# Design review: a nanobody against a 2OG-Fe dioxygenase family protein

The target is a 2OG-Fe dioxygenase family protein from Pseudomonadota.

Target sequence: MSLACAQIVLDAQAVQSMGDDINKHGWAYRDGQGLAQRFNLDADSWAEFASYWDGLVLDEYMADRGTYRLRRYSEFDYRVGGSLHKLPHAPYEQARYINTLNGGVARHFLPLEDGMVEHPFFTALLSGMARVFDRAAGATCDWNIRLHPYRIVTNDAEQGKPTPEGRHRDGVDYIVMLLIRRVGITGGTTRVSNPLNKTLCEVTLANGLDMIVGDDQQIMHEVSPINSLEIGRQGHRDALVIAFTRKGG

Starting nanobody, numbered sequentially rather than by an antibody scheme: QVQLQESGGGLVQAGGSLRLSCTTSGRTFSDLAMSWFRQAPGEEREFVGAIAQDTGTIYYADSVKGRFTISRDNAKNTFYLQMNSLKTEDTAVYYCAANDGGLFTRNEAFYQYWGQGTQVTVSS

This is the structural model for those sequences.
Amino acid sequence: MSLACAQIVLDAQAVQSMGDDINKHGWAYRDGQGLAQRFNLDADSWAEFASYWDGLVLDEYMADRGTYRLRRYSEFDYRVGGSLHKLPHAPYEQARYINTLNGGVARHFLPLEDGMVEHPFFTALLSGMARVFDRAAGATCDWNIRLHPYRIVTNDAEQGKPTPEGRHRDGVDYIVMLLIRRVGITGGTTRVSNPLNKTLCEVTLANGLDMIVGDDQQIMHEVSPINSLEIGRQGHRDALVIAFTRKGG
Amino acid sequence: QVQLQESGGGLVQAGGSLRLSCTTSGRTFSDLAMSWFRQAPGEEREFVGAIAQDTGTIYYADSVKGRFTISRDNAKNTFYLQMNSLKTEDTAVYYCAANDGGLFTRNEAFYQYWGQGTQVTVSS
Repeated sequence: MSLACAQIVLDAQAVQSMGDDINKHGWAYRDGQGLAQRFNLDADSWAEFASYWDGLVLDEYMADRGTYRLRRYSEFDYRVGGSLHKLPHAPYEQARYINTLNGGVARHFLPLEDGMVEHPFFTALLSGMARVFDRAAGATCDWNIRLHPYRIVTNDAEQGKPTPEGRHRDGVDYIVMLLIRRVGITGGTTRVSNPLNKTLCEVTLANGLDMIVGDDQQIMHEVSPINSLEIGRQGHRDALVIAFTRKGG
Repeated sequence: QVQLQESGGGLVQAGGSLRLSCTTSGRTFSDLAMSWFRQAPGEEREFVGAIAQDTGTIYYADSVKGRFTISRDNAKNTFYLQMNSLKTEDTAVYYCAANDGGLFTRNEAFYQYWGQGTQVTVSS
């Protein structure tokens, strides 16, 4: 019998505090070092999970014709207490009033790699955040979950733009903005605001697992452009955006 | 471990000026997001202003905008609130607050470190 085969799972106190923050304020922030402890996530497991960002592929649907965004996309159903169900792969669509750049266009992306989906932290993250959002919503919900891993690249020839549409909302119930890593860049500061453009929080997610979560019905968000830290070198910002929408009820 | 200490409070007549100082120990300003809050008797604590660590953007409550100025002196590890054109409604205990990770917010619940407060009294 192994001595300490501890499970990767978001502990109950973290679920409670994050859910309460979102309910009361519309958003929450947590640093990655603290979250790693709350998930019981060791550095090797995190590094393995983060390595799947190296397999992202060029987004060919950028309206500004930029070549700075790499991604994949998959969609899941989940209810706390049940199993995480990966949906058949389908194009990603948003209504035009939500996304004026790409709304109304079916975008065909590669799915998440099987290794990422099967990683213990993947399940822990989605189920943990479902517990958080159940608490924020005040009910156990059936969740549709959309996964958007992004790599934003920047170099001397092209500036990377994490949110090329600027200040926006995704048109879902709750959103997770998780930093995976930053390599050789400046910028990439997140601003969360209310619909009247009053800043609620501002932070540069700097370390792996740094996280902002939000009630997408109450807040808007944006991330400033990034630039290379060193002349002549390419840099990048790796992030995971997770969108939770209550299924019909 | 972070300790914050306010100073510079006192009694001043309406229309006057005061400068509050906040010093930190245990860590430098570069590691912390710093804000000013105040609490009048019988009222909830309210945001006064802050400087966003990463962008340098300065945020003020509407009630003090144009009258108060926030600054910092990295060499002295000191965070300032310059208060001009003081009004009787500015009477309060003023607090310096900080959080880890450089997070700016107007919401007091996200600040882990607080000073003891310094009293500002504005007489008519």

Nothing here has been measured; all structures and outcomes are computed predictions.

## CDR3 beside target Tyr29 and Arg30

F110Y, placed in the starting design, is predicted to be highly favorable to binding. The original Phe110, in the binder's CDR3 loop, rests against target Trp27. Tyrosine keeps that contact, adds packing against target Tyr29, and forms hydrogen bonds with the Tyr29 backbone and with Arg30. The two side chains differ by only a hydroxyl group, so the likely advantage is a ring that still covers the aromatic surface of this strand while reaching its polar groups. This mutant becomes the current lead.

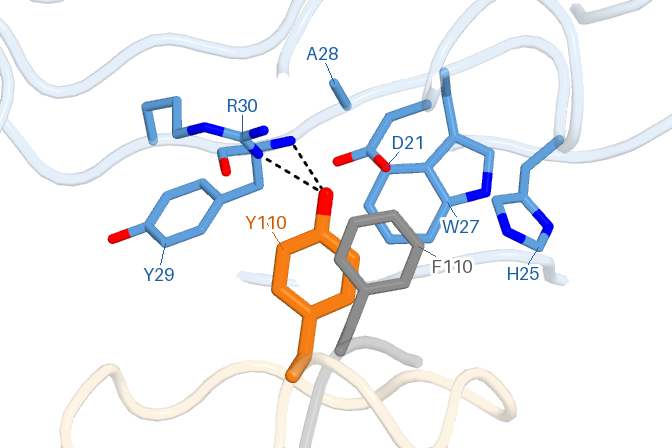
F110Y beside target Trp27, Tyr29 and Arg30, with the old side chain in gray, the new one in orange and target residues in blue. Only one of the repeated predictions is pictured each time, with dashes for its possible hydrogen bonds; the description keeps to bonds found in a majority of the models.

## CDR2 and CDR3 around target Glu202

A52S with Y59R and F104I: a far worse binder, by prediction. In the lead's CDR2, Ala52 grazes target Glu202, while Tyr59 hydrogen bonds to it and lies against target Thr199. Phe104, in CDR3, covers target Thr199, Cys201 and Glu202, and its backbone hydrogen bonds to that of Glu202. The mutant cannot be placed reliably on the target, so its contacts are unknown. Removing two aromatic rings from this surface is a plausible cause, but no single mutation can be blamed. The lead is unchanged.

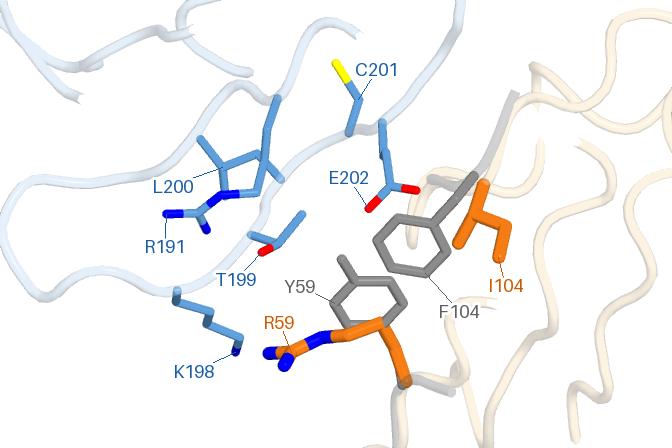
Y59R and F104I, overlaid on the lead's pose, near target Thr199, Cys201 and Glu202.

The A52Y change seems to hurt predicted binding badly. The methyl group of binder Ala52 only just reaches target Glu202, and with tyrosine there the model finds no convincing complex. A residue that makes little contact does not necessarily have space around it, and the ring may be too large for this position. Alanine stays.

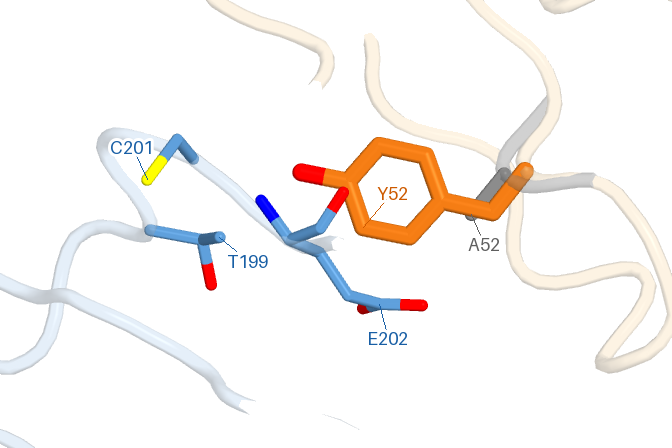
A52Y, overlaid on the lead's pose, with target Thr199, Cys201 and Glu202.

The modelled interaction of the mutant carrying T55I, T57N and F104S loses a great deal of strength against the current lead. In the lead's CDR2, Thr55 touches target Thr189 and Glu202 and hydrogen bonds to the latter, while Thr57 only brushes Glu202. No dependable binding mode emerges for the mutant. Isoleucine lacks the hydroxyl of Thr55, and serine offers almost none of the nonpolar surface of Phe104. Either loss could matter, as could T57N, and none of these mutations is kept.

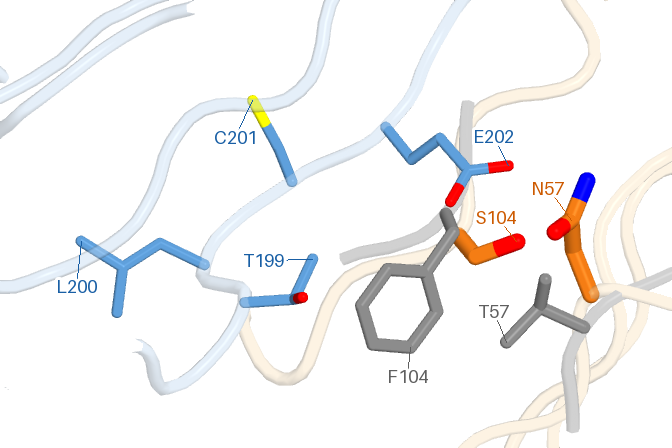
F104S and T57N, superimposed on the lead's pose, along target Thr199 to Glu202.

The predicted binding call for A52N, T57I and N107F together is a large loss. Binder Ala52 and Thr57 have only marginal contact with target Glu202 in the lead, whereas Asn107, in CDR3, hydrogen bonds to target His25. Phenylalanine cannot make that side-chain bond, and all three replacements add bulk. The mutant's placement is too uncertain to show which change is responsible, and the lead stands.

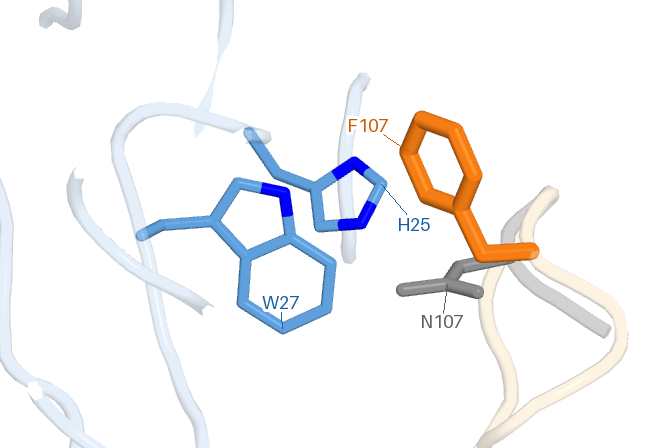
N107F, superimposed on the lead's pose, next to target His25 and Trp27.

In the predictions, A52N alone appears to compromise binding severely. Where alanine scarcely meets target Glu202, asparagine lies against it and forms a hydrogen bond. Elsewhere, binder Tyr110 gains a hydrogen bond to target Asp21, and binder Thr55 loses its packing against Glu202. Asparagine may disturb the way CDR2 surrounds the glutamate, but the contacts do not account for so large a drop. New hydrogen bonds are no guarantee of a better design, and the lead keeps Ala52.

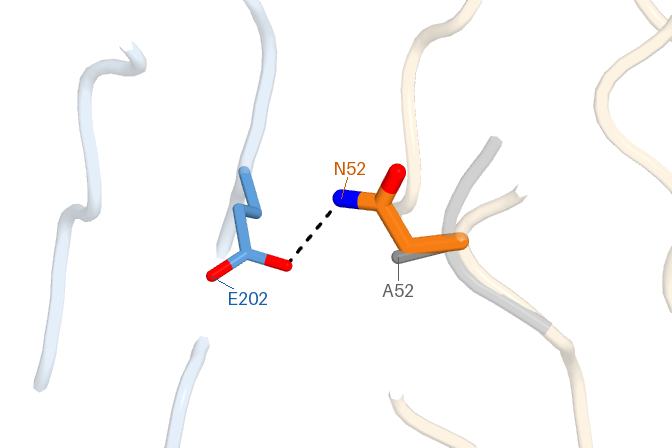
A52N beside target Glu202.

## CDR3 around target His25 and Trp27

It seems that T105L, placed in the current lead, is strongly unfavorable to predicted binding. Binder Thr105 sits against target Trp27, and the leucine mutant yields no trustworthy complex. Leucine is often a good partner for tryptophan, but it reaches farther than threonine and has no hydroxyl. Limited room or the loss of that polar group could explain the result. Thr105 is retained.

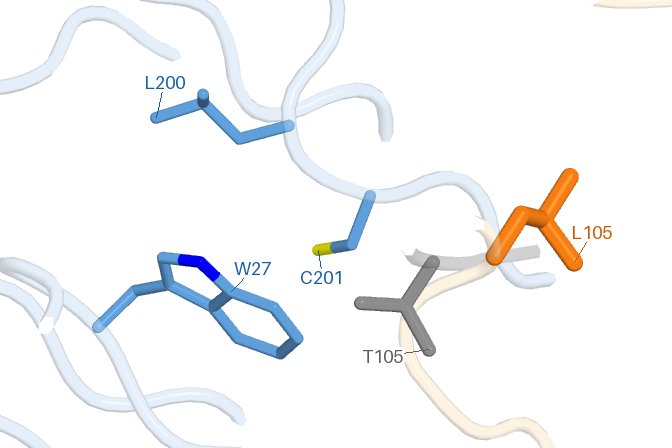
T105L, laid over the lead's pose, with target Trp27, Leu200 and Cys201.

N107I: a better predicted binder. Binder Asn107 hydrogen bonds to target His25, which lies in a helix. Isoleucine gives up that bond and instead nestles against both His25 and Trp27 of the target. Covering the two rings with a nonpolar side chain is probably worth more than a hydrogen bond that must compete with water. This mutant, carrying F110Y and N107I, becomes the current lead.

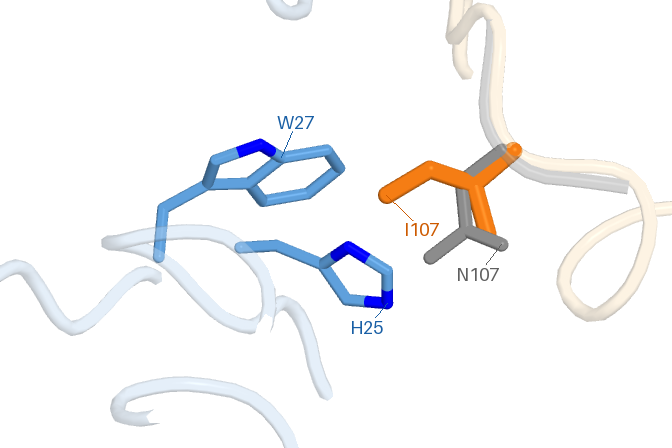
N107I with target His25 and Trp27.

## CDR3 positions 109 and 100

The A109S change seems to do essentially nothing to computed binding. Neither alanine nor serine at this binder position makes a lasting contact with the target, even though it adjoins Tyr110. The added hydroxyl apparently has no partner across the interface, and the lead is left as it is.

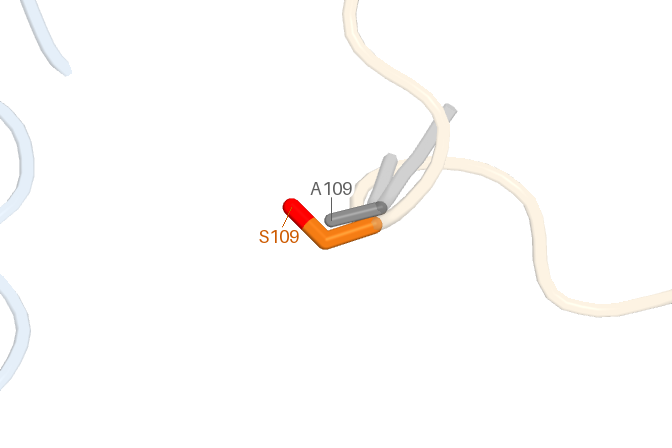
A109S, with no target residue close enough to be drawn.

The modelled interaction of the D100A mutant keeps about the strength of the current lead. Binder Asp100 has no consistent contact with the target, and neither does the alanine. The negative charge therefore looks dispensable, but removing it brings no evident benefit by itself, so the lead does not change.

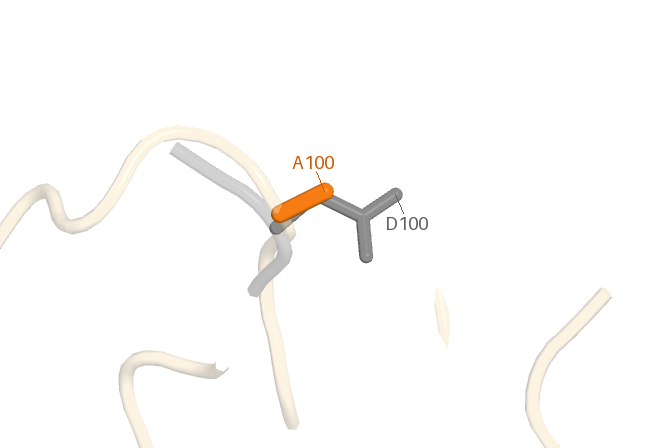
D100A, with no target residue within drawing range.

## The patch at target Asp21 and Arg30

The computed binding call for Y110R is a heavy loss. Arginine forms a salt bridge with target Asp21, and binder Tyr59 picks up packing against target Glu202. However, the contacts of binder Tyr110 with target Trp27 and Tyr29 disappear, along with its hydrogen bonds, and the new positive charge sits close to target Arg30. The salt bridge probably cannot repay the lost ring and the repulsion. Tyr110 stays.

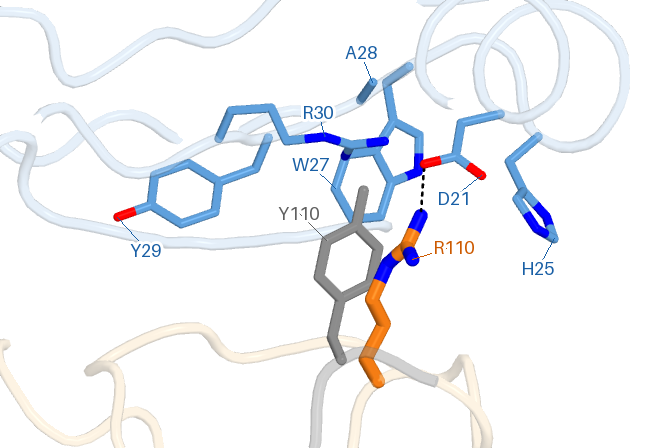
Y110R among target Asp21, Trp27, Tyr29 and Arg30.

## CDR2 at target Thr204

According to the model, D54L appears to compromise binding. Binder Asp54 hydrogen bonds to Thr204, in a target loop. Leucine keeps only a packing contact there, while binder Thr55 gains one with target Thr189. This resembles the trade made at position 107, with the opposite result, perhaps because a small polar threonine offers less to a nonpolar side chain than two aromatic rings do. The lead retains Asp54.

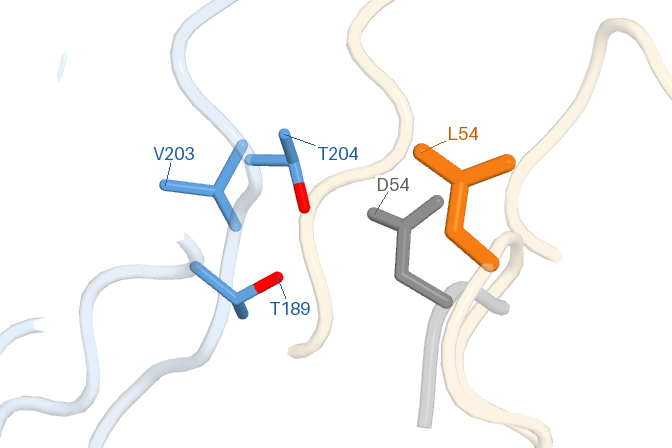
D54L near target Thr189, Val203 and Thr204.

## The side chains facing target Trp27

Placed in the current lead, I107S is predicted to be very unfavorable to binding. Binder Ile107 touches target His25 and Trp27, whereas serine holds no steady contact with either. It seems too short to supply the packing of isoleucine or the hydrogen bond of asparagine, so Ile107 is kept.

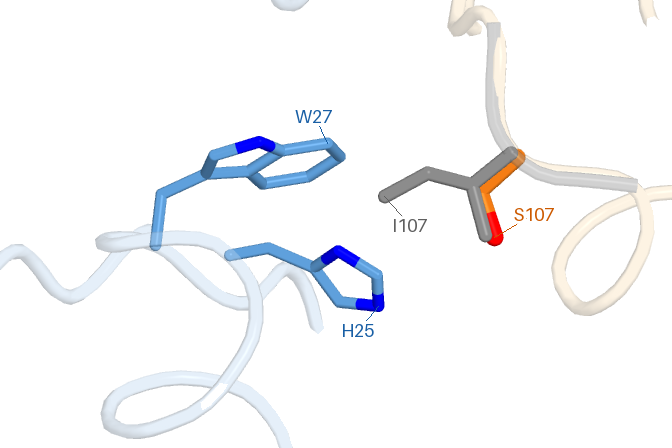
I107S next to target His25 and Trp27.

Y110W: a much worse binder in the prediction. Binder Tyr110 combines packing against target Trp27 and Tyr29 with hydrogen bonds to the Tyr29 backbone and Arg30. With tryptophan, the model settles on no reliable arrangement. Its larger ring system has a different shape and no hydroxyl, which suggests that aromatic character alone is not enough here. The lead keeps tyrosine.

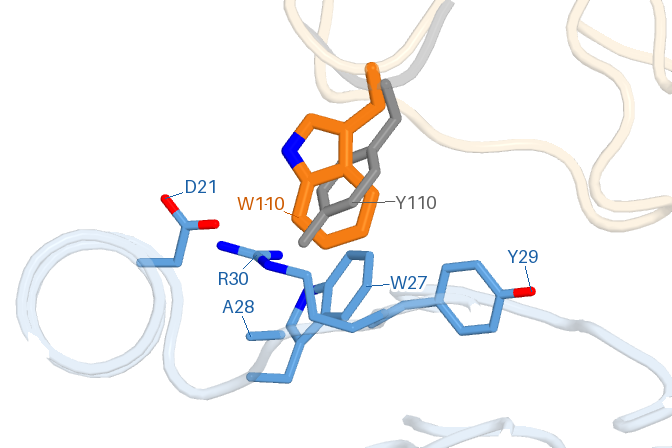
Y110W, overlaid on the lead's pose, with target Asp21, Trp27, Tyr29 and Arg30.

The T105Y change seems to hurt modelled binding greatly. Binder Thr105 contacts target Trp27 in the lead, but the tyrosine mutant has no credible placement from which to read new contacts. Both leucine and the hydroxyl-bearing tyrosine fare poorly, making excess size the simplest shared explanation. Thr105 remains.

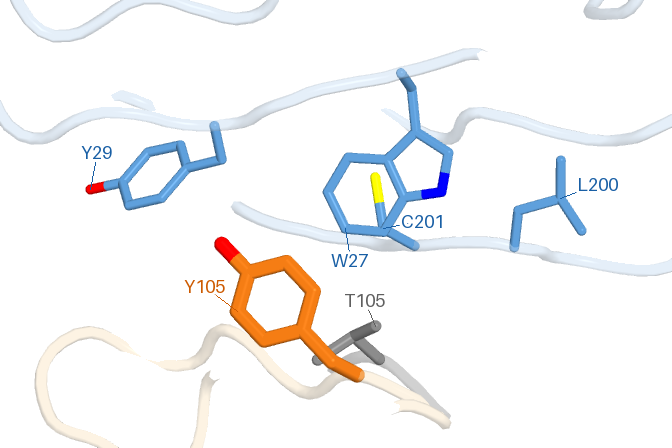
T105Y, laid over the lead's pose, among target Trp27, Tyr29, Leu200 and Cys201.

## The start of CDR3 and target Tyr29

The predicted interaction of the mutant combining A52N, D100A and G101A roughly keeps the strength of the current lead. Binder Gly101 only skims target Val203, whereas Ala101 rests against target Tyr29. Binder Ala100 makes no steady contact. As before, Asn52 hydrogen bonds to target Glu202, and binder Thr55 loses its packing there. Since A52N alone is so costly in the earlier lead, something may be compensating, whether the new Ala101 contact, D100A or the Ile107 now present. The lead is unchanged.

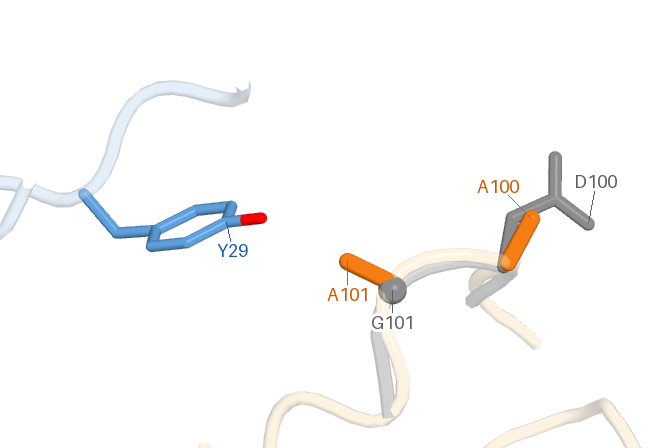
G101A and D100A with target Tyr29.

The predicted binding call for D100A, G101A and A109S together is a gain. Binder Ala101 again exchanges glycine's faint contact with target Val203 for packing against Tyr29, and binder Leu103 now also reaches target Trp27. Positions 100 and 109 remain without steady target contacts. D100A and A109S are each neutral alone, which points toward G101A, whose methyl group adds nonpolar surface and may stiffen the loop. It is never tested alone, however, so the gain belongs to the combination. All three mutations are carried forward.

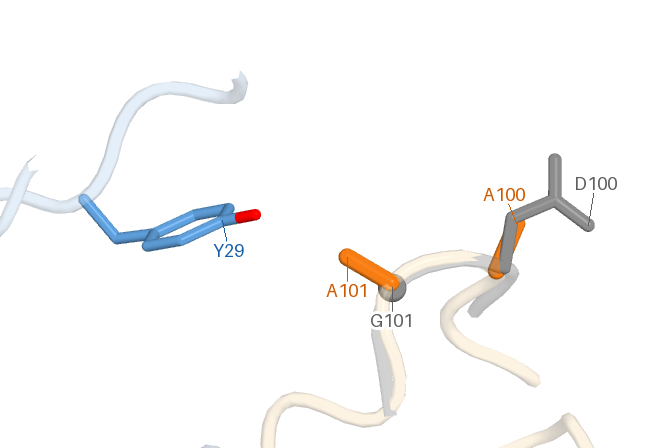
G101A and D100A shown beside target Tyr29.

## The interface as a whole

The best design overall carries D100A, G101A, N107I, A109S and F110Y, all in CDR3. It is predicted to bind far better than the starting nanobody, and its interface is modelled with confidence.

Final sequence: QVQLQESGGGLVQAGGSLRLSCTTSGRTFSDLAMSWFRQAPGEEREFVGAIAQDTGTIYYADSVKGRFTISRDNAKNTFYLQMNSLKTEDTAVYYCAANAAGLFTRIESYYQYWGQGTQVTVSS

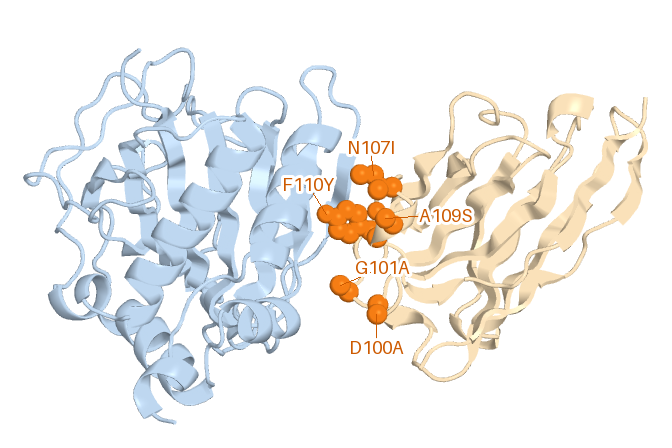
The whole final complex, with the target in pale blue, the binder in pale orange and the side chains that differ from the start as orange spheres.

The predictions favor a binder that covers target His25, Trp27 and Tyr29 with closely fitted, largely nonpolar side chains. Tyrosine is the best residue tried at binder position 110, where it meets both Trp27 and Tyr29 and, in the final model, hydrogen bonds to target Asp21, Arg30 and the Tyr29 backbone. Position 107 favors isoleucine over asparagine or serine, and position 105 favors compact threonine. Binder Ala101 and Leu103 complete this surface, while positions 100 and 109 tolerate the small residues tried.

Along target Thr199 to Thr204, the favored design keeps its starting residues. Binder Asp54 supplies a polar partner for Thr204, Thr55 and Tyr59 hydrogen bond to Glu202, and alanine fares best at position 52. Binder Phe104 lies across this stretch and pairs with its backbone, although the evidence for positions 55, 59 and 104 comes only from contacts and combined mutations. Binder Arg106 bonds to the Thr199 backbone despite the nearby positive charge of target Lys198, and is untested.

The predictions argue against extra bulk at binder positions 52 and 105, leucine in place of the polar contact at 54, a short side chain at 107, and arginine or tryptophan at 110. They favor adding packing around the target's aromatic rings while preserving the hydrogen bonds to its Glu202 and Thr204.